The starting design was a 90-residue minibinder directed at a Thermococcus protein described as an ACT-domain regulator of amino acid metabolism.

Target sequence: MILIDEYFRHYPARKKVAEFLLRHGIEIRNGSMLLDGVELPITEVARATGVTRKVVYLTVETIENTTALRLLFERLRPELRIEDLAPAMNWEVLELRLAESDGRAVPAVLDVLLRDGNRPISVRFRNLPGEAPYLSIVVERPISGEAISDIEGIGGIERMLIKTPEKVKTKLVCTFCEVKYCPRRLSGGVEIAD

Starting binder: GNDFEALVEISKEDYETKSAEELAKDVQDTINAAVGENDKVTIVPIKKDGNVLVMEYTDADGKTVTLRIPAGGKATIKKKGDKIEQEYTR

Predicted structure:
């Protein structure tokens, strides 16, 4: 993020802490680091980021003493990263690096997935200034070969990364989805080919 | 099995002229040339799906994923711990 780079370019350890706080939606208020109102000890943040407690303290102090950073960090709130659930839910993740900043590839990719009969579980598009546009889609089922080919044919896609869950002998029941192949095929965790 | 990256290419010509079995063997040979003896993988063809070869990939630890490689493009197969990733570039 450009703002973090501006204030921390000469302090790589402090930058590491600031990026950790930003990435996880940890707000800073009155000298405290708060995860949705739960105070995080300096020692635990230092451990998580691999820096000293002094570096964490100095990072928080810099943020609070810099109006632009303070206003940003007091608004941070955590959010569930659906992509991190995908292996446990047997979902597939599609990550796209986009060349074009206008976002026209986003509806085109979704259209391919929907026409292929897939169900997008989560769609996340980031188009931050000074960064390459980024699209992440979690889908219910493996992306078909035809869909992969059609997506590669969409203008403005530079890289496509597919994160495929491991095949398991027994398909576990997903507690958060009512997919046509999941709850009716995984009765009590038994094999669906039974 | 150890982490690795292996670049795989299937030319459009090879895709059109070789069977799914021959293509899967080519992919297996390419990956296994890039890894150590204890990290060899097994590739079983599933089908040609349009211009994409669909395969079953089994690593040295017995973990199985579906692998999809488009003809005419570059695909990098990445193993990172227990995860297999497929990166496509033009």
């Amino acid at each position: 993020m450009i703002l973090i780079d501006e204030y921390f370019r000469h302090y790589p350890a402090r930058k590491k802490v600031a990026e950790f706080l930003l990435r996880h939606g940890i707000e800073i208020r009155n000298g405290s680091m708060l995860l949705d109102g739960v105070e995080l000890p300096i020692t635990e943040v230092a451990r998580a980021t691999g820096v000293t407690r002094k570096v964490v303290y100095l990072t928080v102090e810099t943020i609070e003493n810099t109006t632009a950073l303070r206003l940003l960090f007091e608004r941070l709130r955590p959010e569930l990263r659906i992509e991190d659930l995908a292996p446990a839910m047997n979902w597939e993740v599609l990550e796209l690096r986009l060349a074009e900043s206008d976002g026209r590839a986003v509806p085109a990719v979704l259209d391919v997935l929907l026409r292929d009969g897939n169900r997008p579980i989560s769609v996340r598009f980031r188009n931050l200034p000074g960064e390459a546009p980024y699209l992440s889609i979690v889908v219910e089922r493996p992306i078909s070969g035809e869909a992969i080919s059609d997506i590669e044919g969409i203008g403005g896609i530079e890289r496509m990364l597919i994160k495929t869950p491991e095949k398991v002998k027994t398909k576990l029941v997903c507690t958060f989805c009512e997919v046509k192949y999941c709850p009716r095929r995984l009765s009590g965790g038994v094999e669906i080919a039974d | 099995g150890n982490d690795f990256e292996a670049l795989v290419e299937i030319s459009k010509e090879d895709y059109e002229t070789k069977s799914a079995e021959e293509l899967a063997k080519d992919v297996q040979d390419t990956i296994n040339a890039a890894v150590g003896e204890n990290d060899k993988v097994t590739i079983v063809p599933i089908k040609k799906d349009g211009n994409v070869l669909v395969m079953e990939y089994t690593d040295a630890d017995g973990k199985t994923v579906t692998l999809r490689i488009p003809a005419g493009g570059k695909a990098t197969i990445k193993k990172k711990g227990d995860k297999i990733e497929q990166e496509y570039t033009r």

All structures and outcomes here were computed, and none was checked by experiment.

The binder's sixth strand lay along a target strand, with Gln86 and Tyr88 making backbone hydrogen bonds to target Ile162 and Met160. From the fourth strand, Thr64 paired with target Lys167 and Arg68 reached target Glu92. Binder Asp49, Asn51, Val52 and Pro70 met a target helix running from Gly145 to Gly153. Each step edited the parent sequence, meaning the best design up to that point.

## Step 1: Arg68

For the arginine 68 to leucine variant, predicted binding was far weaker than the parent's. The arginine had formed a salt bridge with target Glu92, hydrogen-bonded to Thr164 and the Ile143 backbone, and rested against Ile148. Leucine's side chain cannot make those polar bonds, which probably explains the loss, although the variant could not be placed reliably on the target. The edit was dropped.

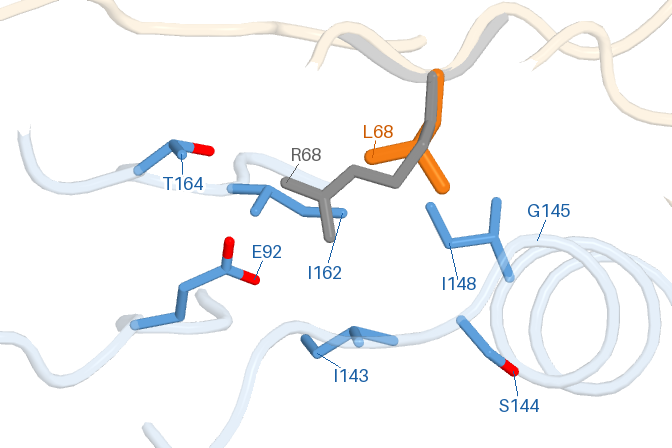
Arginine 68 to leucine near target Glu92, Ile143, Ile148 and Thr164, with the old side chain gray, the new one orange and target residues blue. Each close-up shows one of several predicted models, with close polar atoms joined by dashes; the description keeps to bonds found in a majority of the models.

## Step 2: Arg68, Pro70, Ile84 and Glu85

A variant combining arginine 68 to histidine, proline 70 to tyrosine, isoleucine 84 to threonine and glutamate 85 to valine was modelled as a far weaker binder. No dependable complex emerged. Histidine, shorter than arginine and mostly neutral, may have failed to hold target Glu92. However, Pro70 had also touched target Glu152, and Glu85 target Leu161 and Lys163, so no single edit could be blamed. The parent sequence stood.

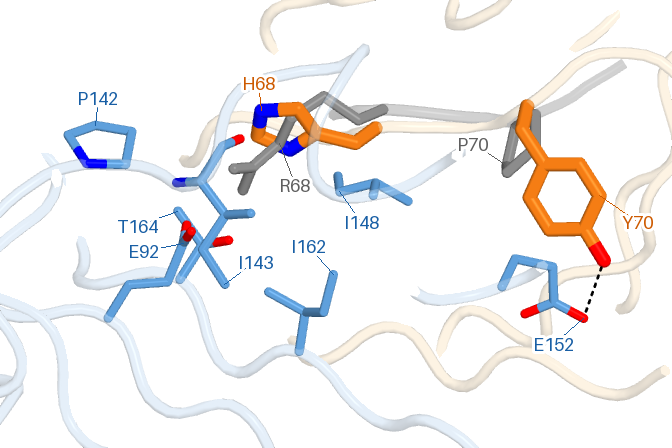
Arginine 68 to histidine and proline 70 to tyrosine, with target Glu92, Ile148 and Glu152.

## Step 3: Glu87

Introduced into the parent sequence, glutamate 87 to glutamine produced a predicted loss in binding. The glutamate had lain against target Leu161 and formed a salt bridge with Arg159. Glutamine is similar in size but neutral, suggesting that the charge mattered, though the variant's own contacts were uncertain. Glutamate was kept.

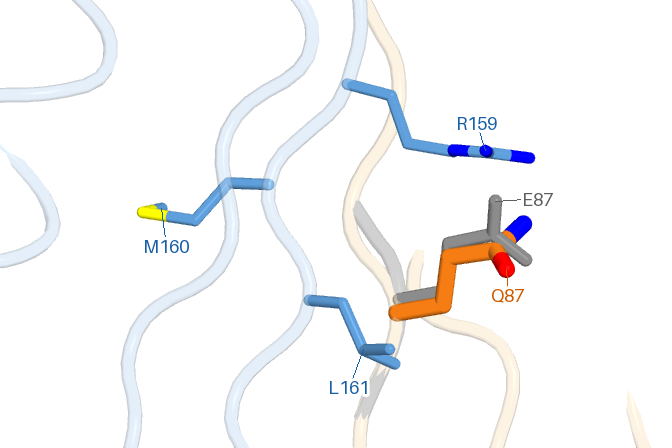
Glutamate 87 to glutamine, beside target Arg159 and Leu161.

## Step 4: Asn51

Taken on its own, asparagine 51 to phenylalanine appeared to disfavor binding in the model. This loop residue had hydrogen-bonded to target Ser149, which a phenyl ring cannot do. That is a plausible cause, but there was no trustworthy structure to confirm it. Asparagine stayed.

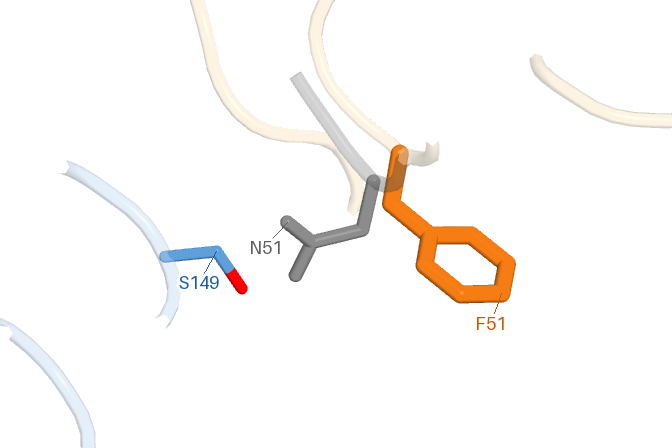
Asparagine 51 to phenylalanine, beside target Ser149.

## Step 5: Thr66

When threonine 66 was changed to leucine, predicted affinity climbed. On the fourth strand, threonine had only grazed target Thr164 and Lys167, and leucine only grazed Pro142 and Thr164. A nonpolar side chain may suit the neighborhood of that proline, but such light contacts do not really explain the gain. Leu66 entered the parent sequence.

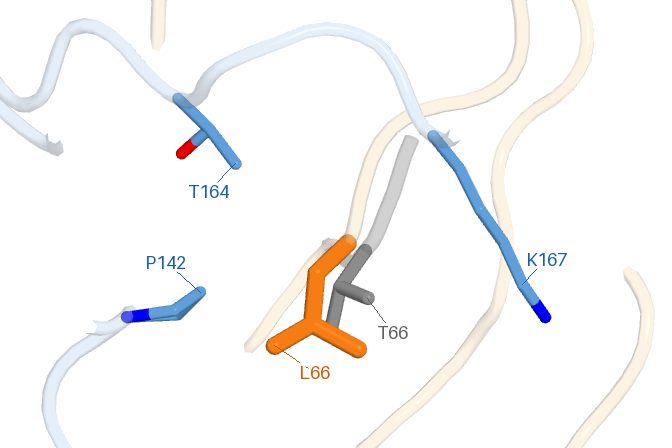
Threonine 66 to leucine, with target Pro142, Thr164 and Lys167.

## Step 6: Gly73

Glycine 73 to tyrosine was predicted to lower affinity sharply. The loop glycine had made no lasting target contact. Tyrosine reached target Glu152, but the binder lost contacts from Asn51 to Ser149, Glu56 to Lys167 and Glu85 to Leu161. The bulky ring may have distorted the loop or shifted the binder, and it was not retained.

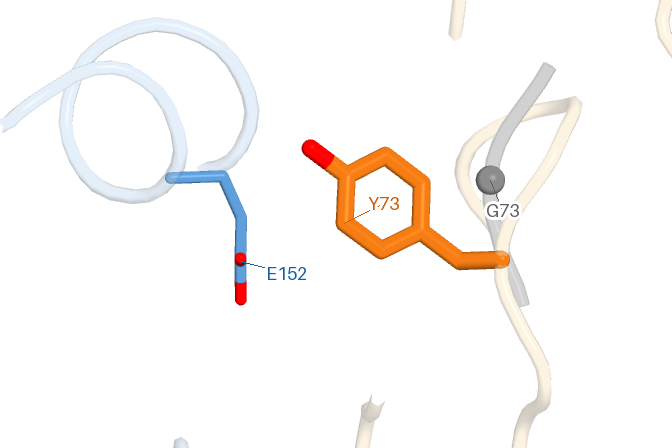
Glycine 73 to tyrosine, beside target Glu152.

## Step 7: Arg90

For the arginine 90 to asparagine variant, expected binding was on par with the parent's. The terminal arginine had hydrogen-bonded to the target backbone at Glu152, Ile154 and Ile157, whereas asparagine reached only Ile157. Bonds from a mobile chain end may be worth little. The parent sequence was unchanged.

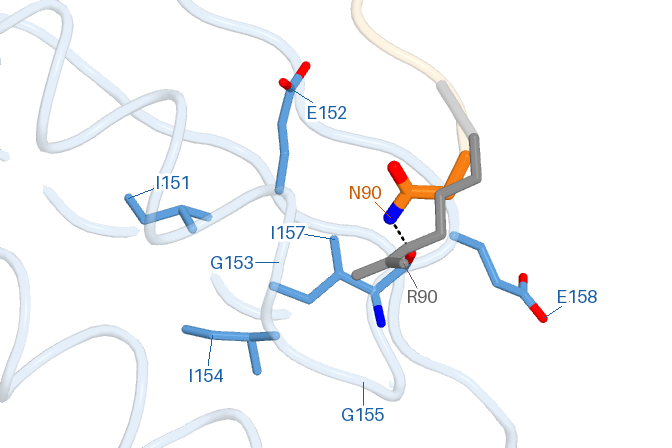
Arginine 90 to asparagine, with target Glu152, Ile154 and Ile157.

## Step 8: Lys83

The lysine 83 to valine variant, modelled with the target, seemed a far stronger binder. Lysine had found no steady partner, while valine settled against target Pro87 and Lys163. Valine favors strands and offers a compact nonpolar surface, and the edit also removed a positive charge near target Lys163. Each could have helped. Elsewhere, binder Asp49 gained contacts with the target helix, while Glu56 and Thr64 loosened their hold on target Lys167. Val83 was carried forward.

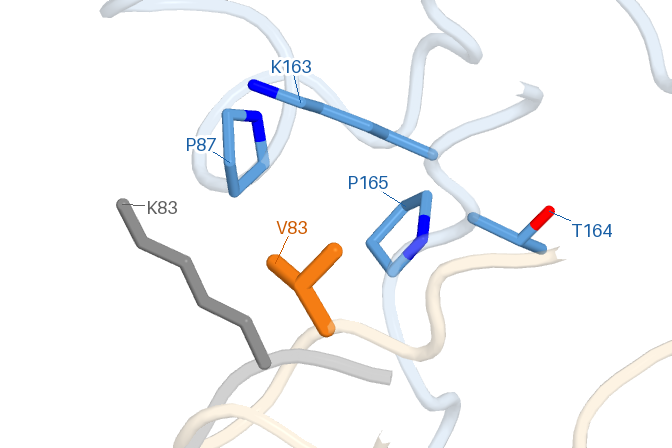
Lysine 83 to valine, with target Pro87 and Lys163.

## Step 9: Arg90

In the new parent sequence, arginine 90 to proline produced no net change in predicted binding. Arginine by then only brushed target Ile157 and Glu158, and proline brushed Glu158. Binder Val65 lost contact with target Glu166 at no evident cost. The chain end again looked tolerant, and arginine remained.

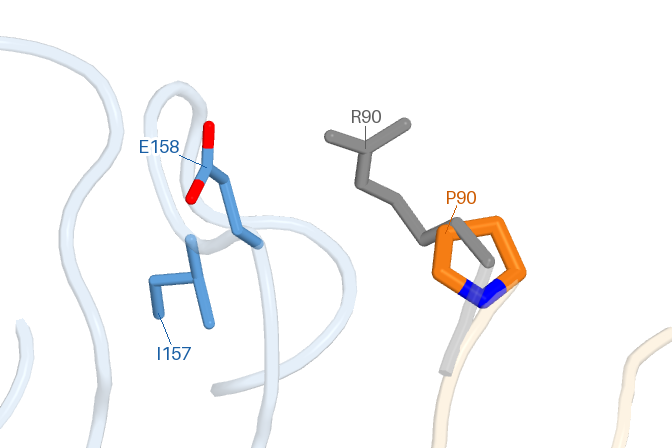
Arginine 90 to proline, beside target Ile157 and Glu158.

## Step 10: Val83

By itself, valine 83 to aspartate appeared to weaken computed binding. The packing against target Pro87 and Lys163 vanished, as did binder Val65's contacts with target Thr164 and Glu166. Restored contacts with target Lys167 did not compensate. Since both lysine and aspartate ranked below valine, nonpolar packing seemed to suit this site better than either charge. Valine was retained.

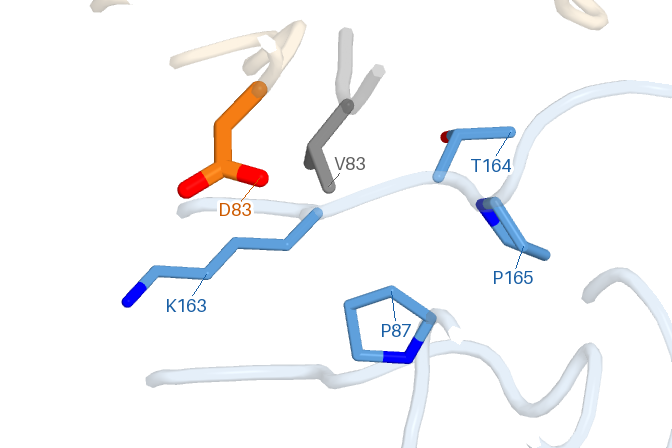
Valine 83 to aspartate, with target Pro87 and Lys163.

## Step 11: Asp82

When aspartate 82 was changed to glycine, predicted affinity fell. The backbone hydrogen bond with target Glu166 survived, but a salt bridge with target Lys180 was lost. The missing charge, or a more flexible loop, could account for the decline. The edit was set aside.

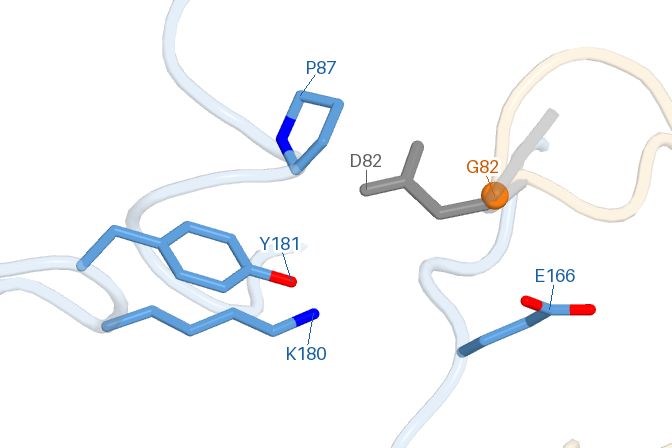
Aspartate 82 to glycine, with target Glu166 and Lys180.

## Step 12: Val52, Tyr57, Thr89 and Arg90

Together, valine 52 to asparagine, tyrosine 57 to histidine, threonine 89 to arginine and arginine 90 to isoleucine were predicted to lower affinity greatly. Asn52 added hydrogen bonds to target Gly145 and Ser149, and Ile90 gained packing and a backbone bond to target Glu158. However, Arg89 put a positive charge beside target Arg159, His57 gave up a faint contact with target Glu166, and binder Pro70 left target Glu152. Repulsion may have contributed, but no edit was isolated, and none was kept.

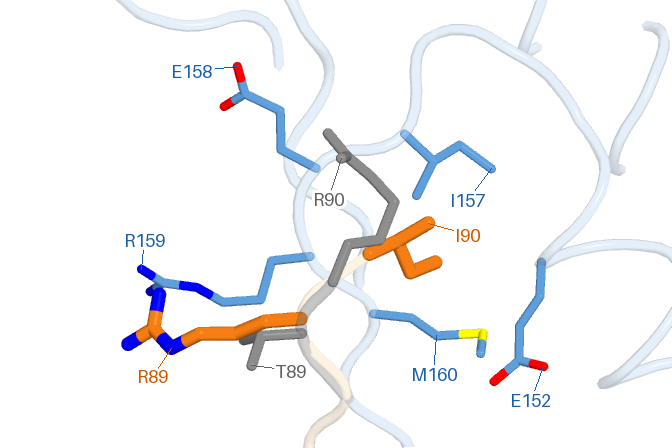
Arginine 90 to isoleucine and threonine 89 to arginine, with target Glu152, Ile157, Glu158 and Arg159.

## Step 13: Lys47, Asp49, Thr64 and Val65

With lysine 47 to arginine, aspartate 49 to valine, threonine 64 to glutamate and valine 65 to phenylalanine, expected binding was stronger than the parent's. Arg47 formed a salt bridge with target Glu146, where lysine had made no stable contact. Val49 kept the packing on target Gly145 and Glu146, giving up aspartate's hydrogen bonds but also its like charge. Glu64 preserved the backbone bond to target Lys167 and added a salt bridge with Lys169. Phe65 lay against target Pro165 and Glu166, where valine had met Thr164 and Glu166. Better charge matching is a reasonable inference, though the credit belongs to the group. All four edits were carried forward.

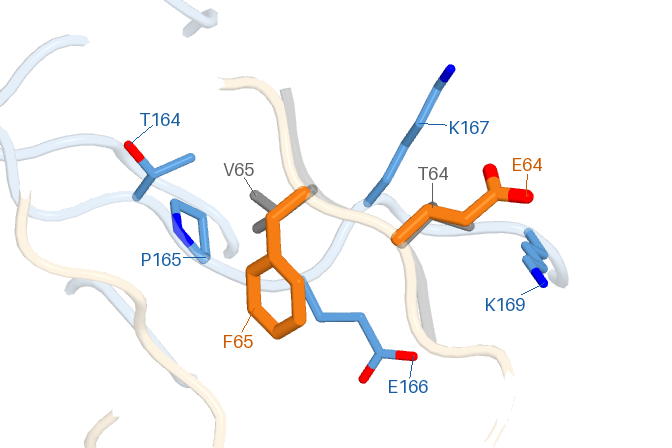
Threonine 64 to glutamate and valine 65 to phenylalanine, with target Pro165, Glu166, Lys167 and Lys169.

## Step 14: Glu64, Arg68, Glu85 and Arg90

The variant with glutamate 64 to aspartate, arginine 68 to leucine, glutamate 85 to arginine and arginine 90 to valine was modelled as a much weaker binder. Its position on the target was unresolved. Leu68 had been very costly alone and might suffice as an explanation, although Arg85 would also have brought a positive charge near target Lys163. The parent sequence stood.

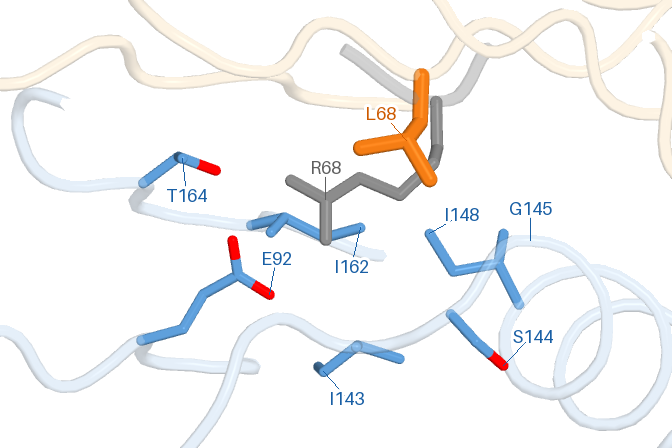
Arginine 68 to leucine, with target Glu92, Ile143, Ile148 and Thr164.

## Step 15: Glu64, Leu66, Pro70 and Asp82

Introduced together, glutamate 64 to aspartate, leucine 66 to arginine, proline 70 to aspartate and aspartate 82 to arginine produced a predicted loss in binding. The shorter Asp64 lost the salt bridge with target Lys169. Arg66 faced a like charge in target Lys167, as did Asp70 in target Glu152, while Arg82 kept the backbone bond to target Glu166. Poorer charge matching probably contributed, but the effects could not be separated. The edits were dropped.

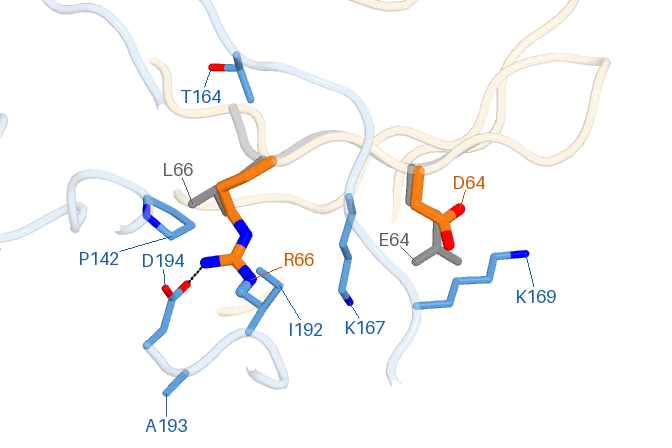
Glutamate 64 to aspartate and leucine 66 to arginine, with target Pro142, Lys167 and Lys169.

## The resulting design

The best design came from step 13 and carried Arg47, Val49, Glu64, Phe65, Leu66 and Val83. Its interface was modelled with confidence, and its predicted binding was far stronger than the starting design's.

Final binder: GNDFEALVEISKEDYETKSAEELAKDVQDTINAAVGENDKVTIVPIRKVGNVLVMEYTDADGKEFLLRIPAGGKATIKKKGDVIEQEYTR

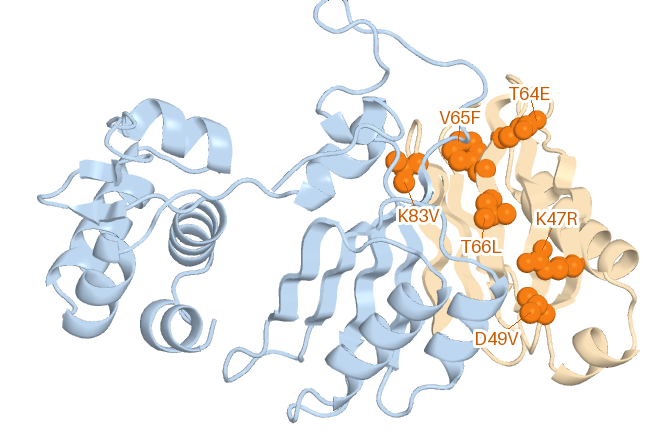
The final complex, with the target pale blue, the binder pale orange and side chains that differ from the start as orange spheres.

The predictions favor a binder that pairs its backbone with the target from Met160 to Lys167 and surrounds that pairing with well-matched side chains. Single edits argue most strongly for arginine at binder position 68, facing target Glu92, and a compact nonpolar residue at 83, against target Pro87 and Lys163. They also support leucine at binder position 66, acids at 82 and 87, and a hydrogen-bonding residue at 51. Binder Arg47, Val49, Glu64 and Phe65 are supported only as a set, while position 90 appears tolerant.

The same predictions advise against tyrosine in place of binder Gly73, either charge at 83, and giving up the polar bonds of Arg68. Less directly, the combined edits caution against placing like charges beside target Glu146, Glu152, Arg159 or Lys167.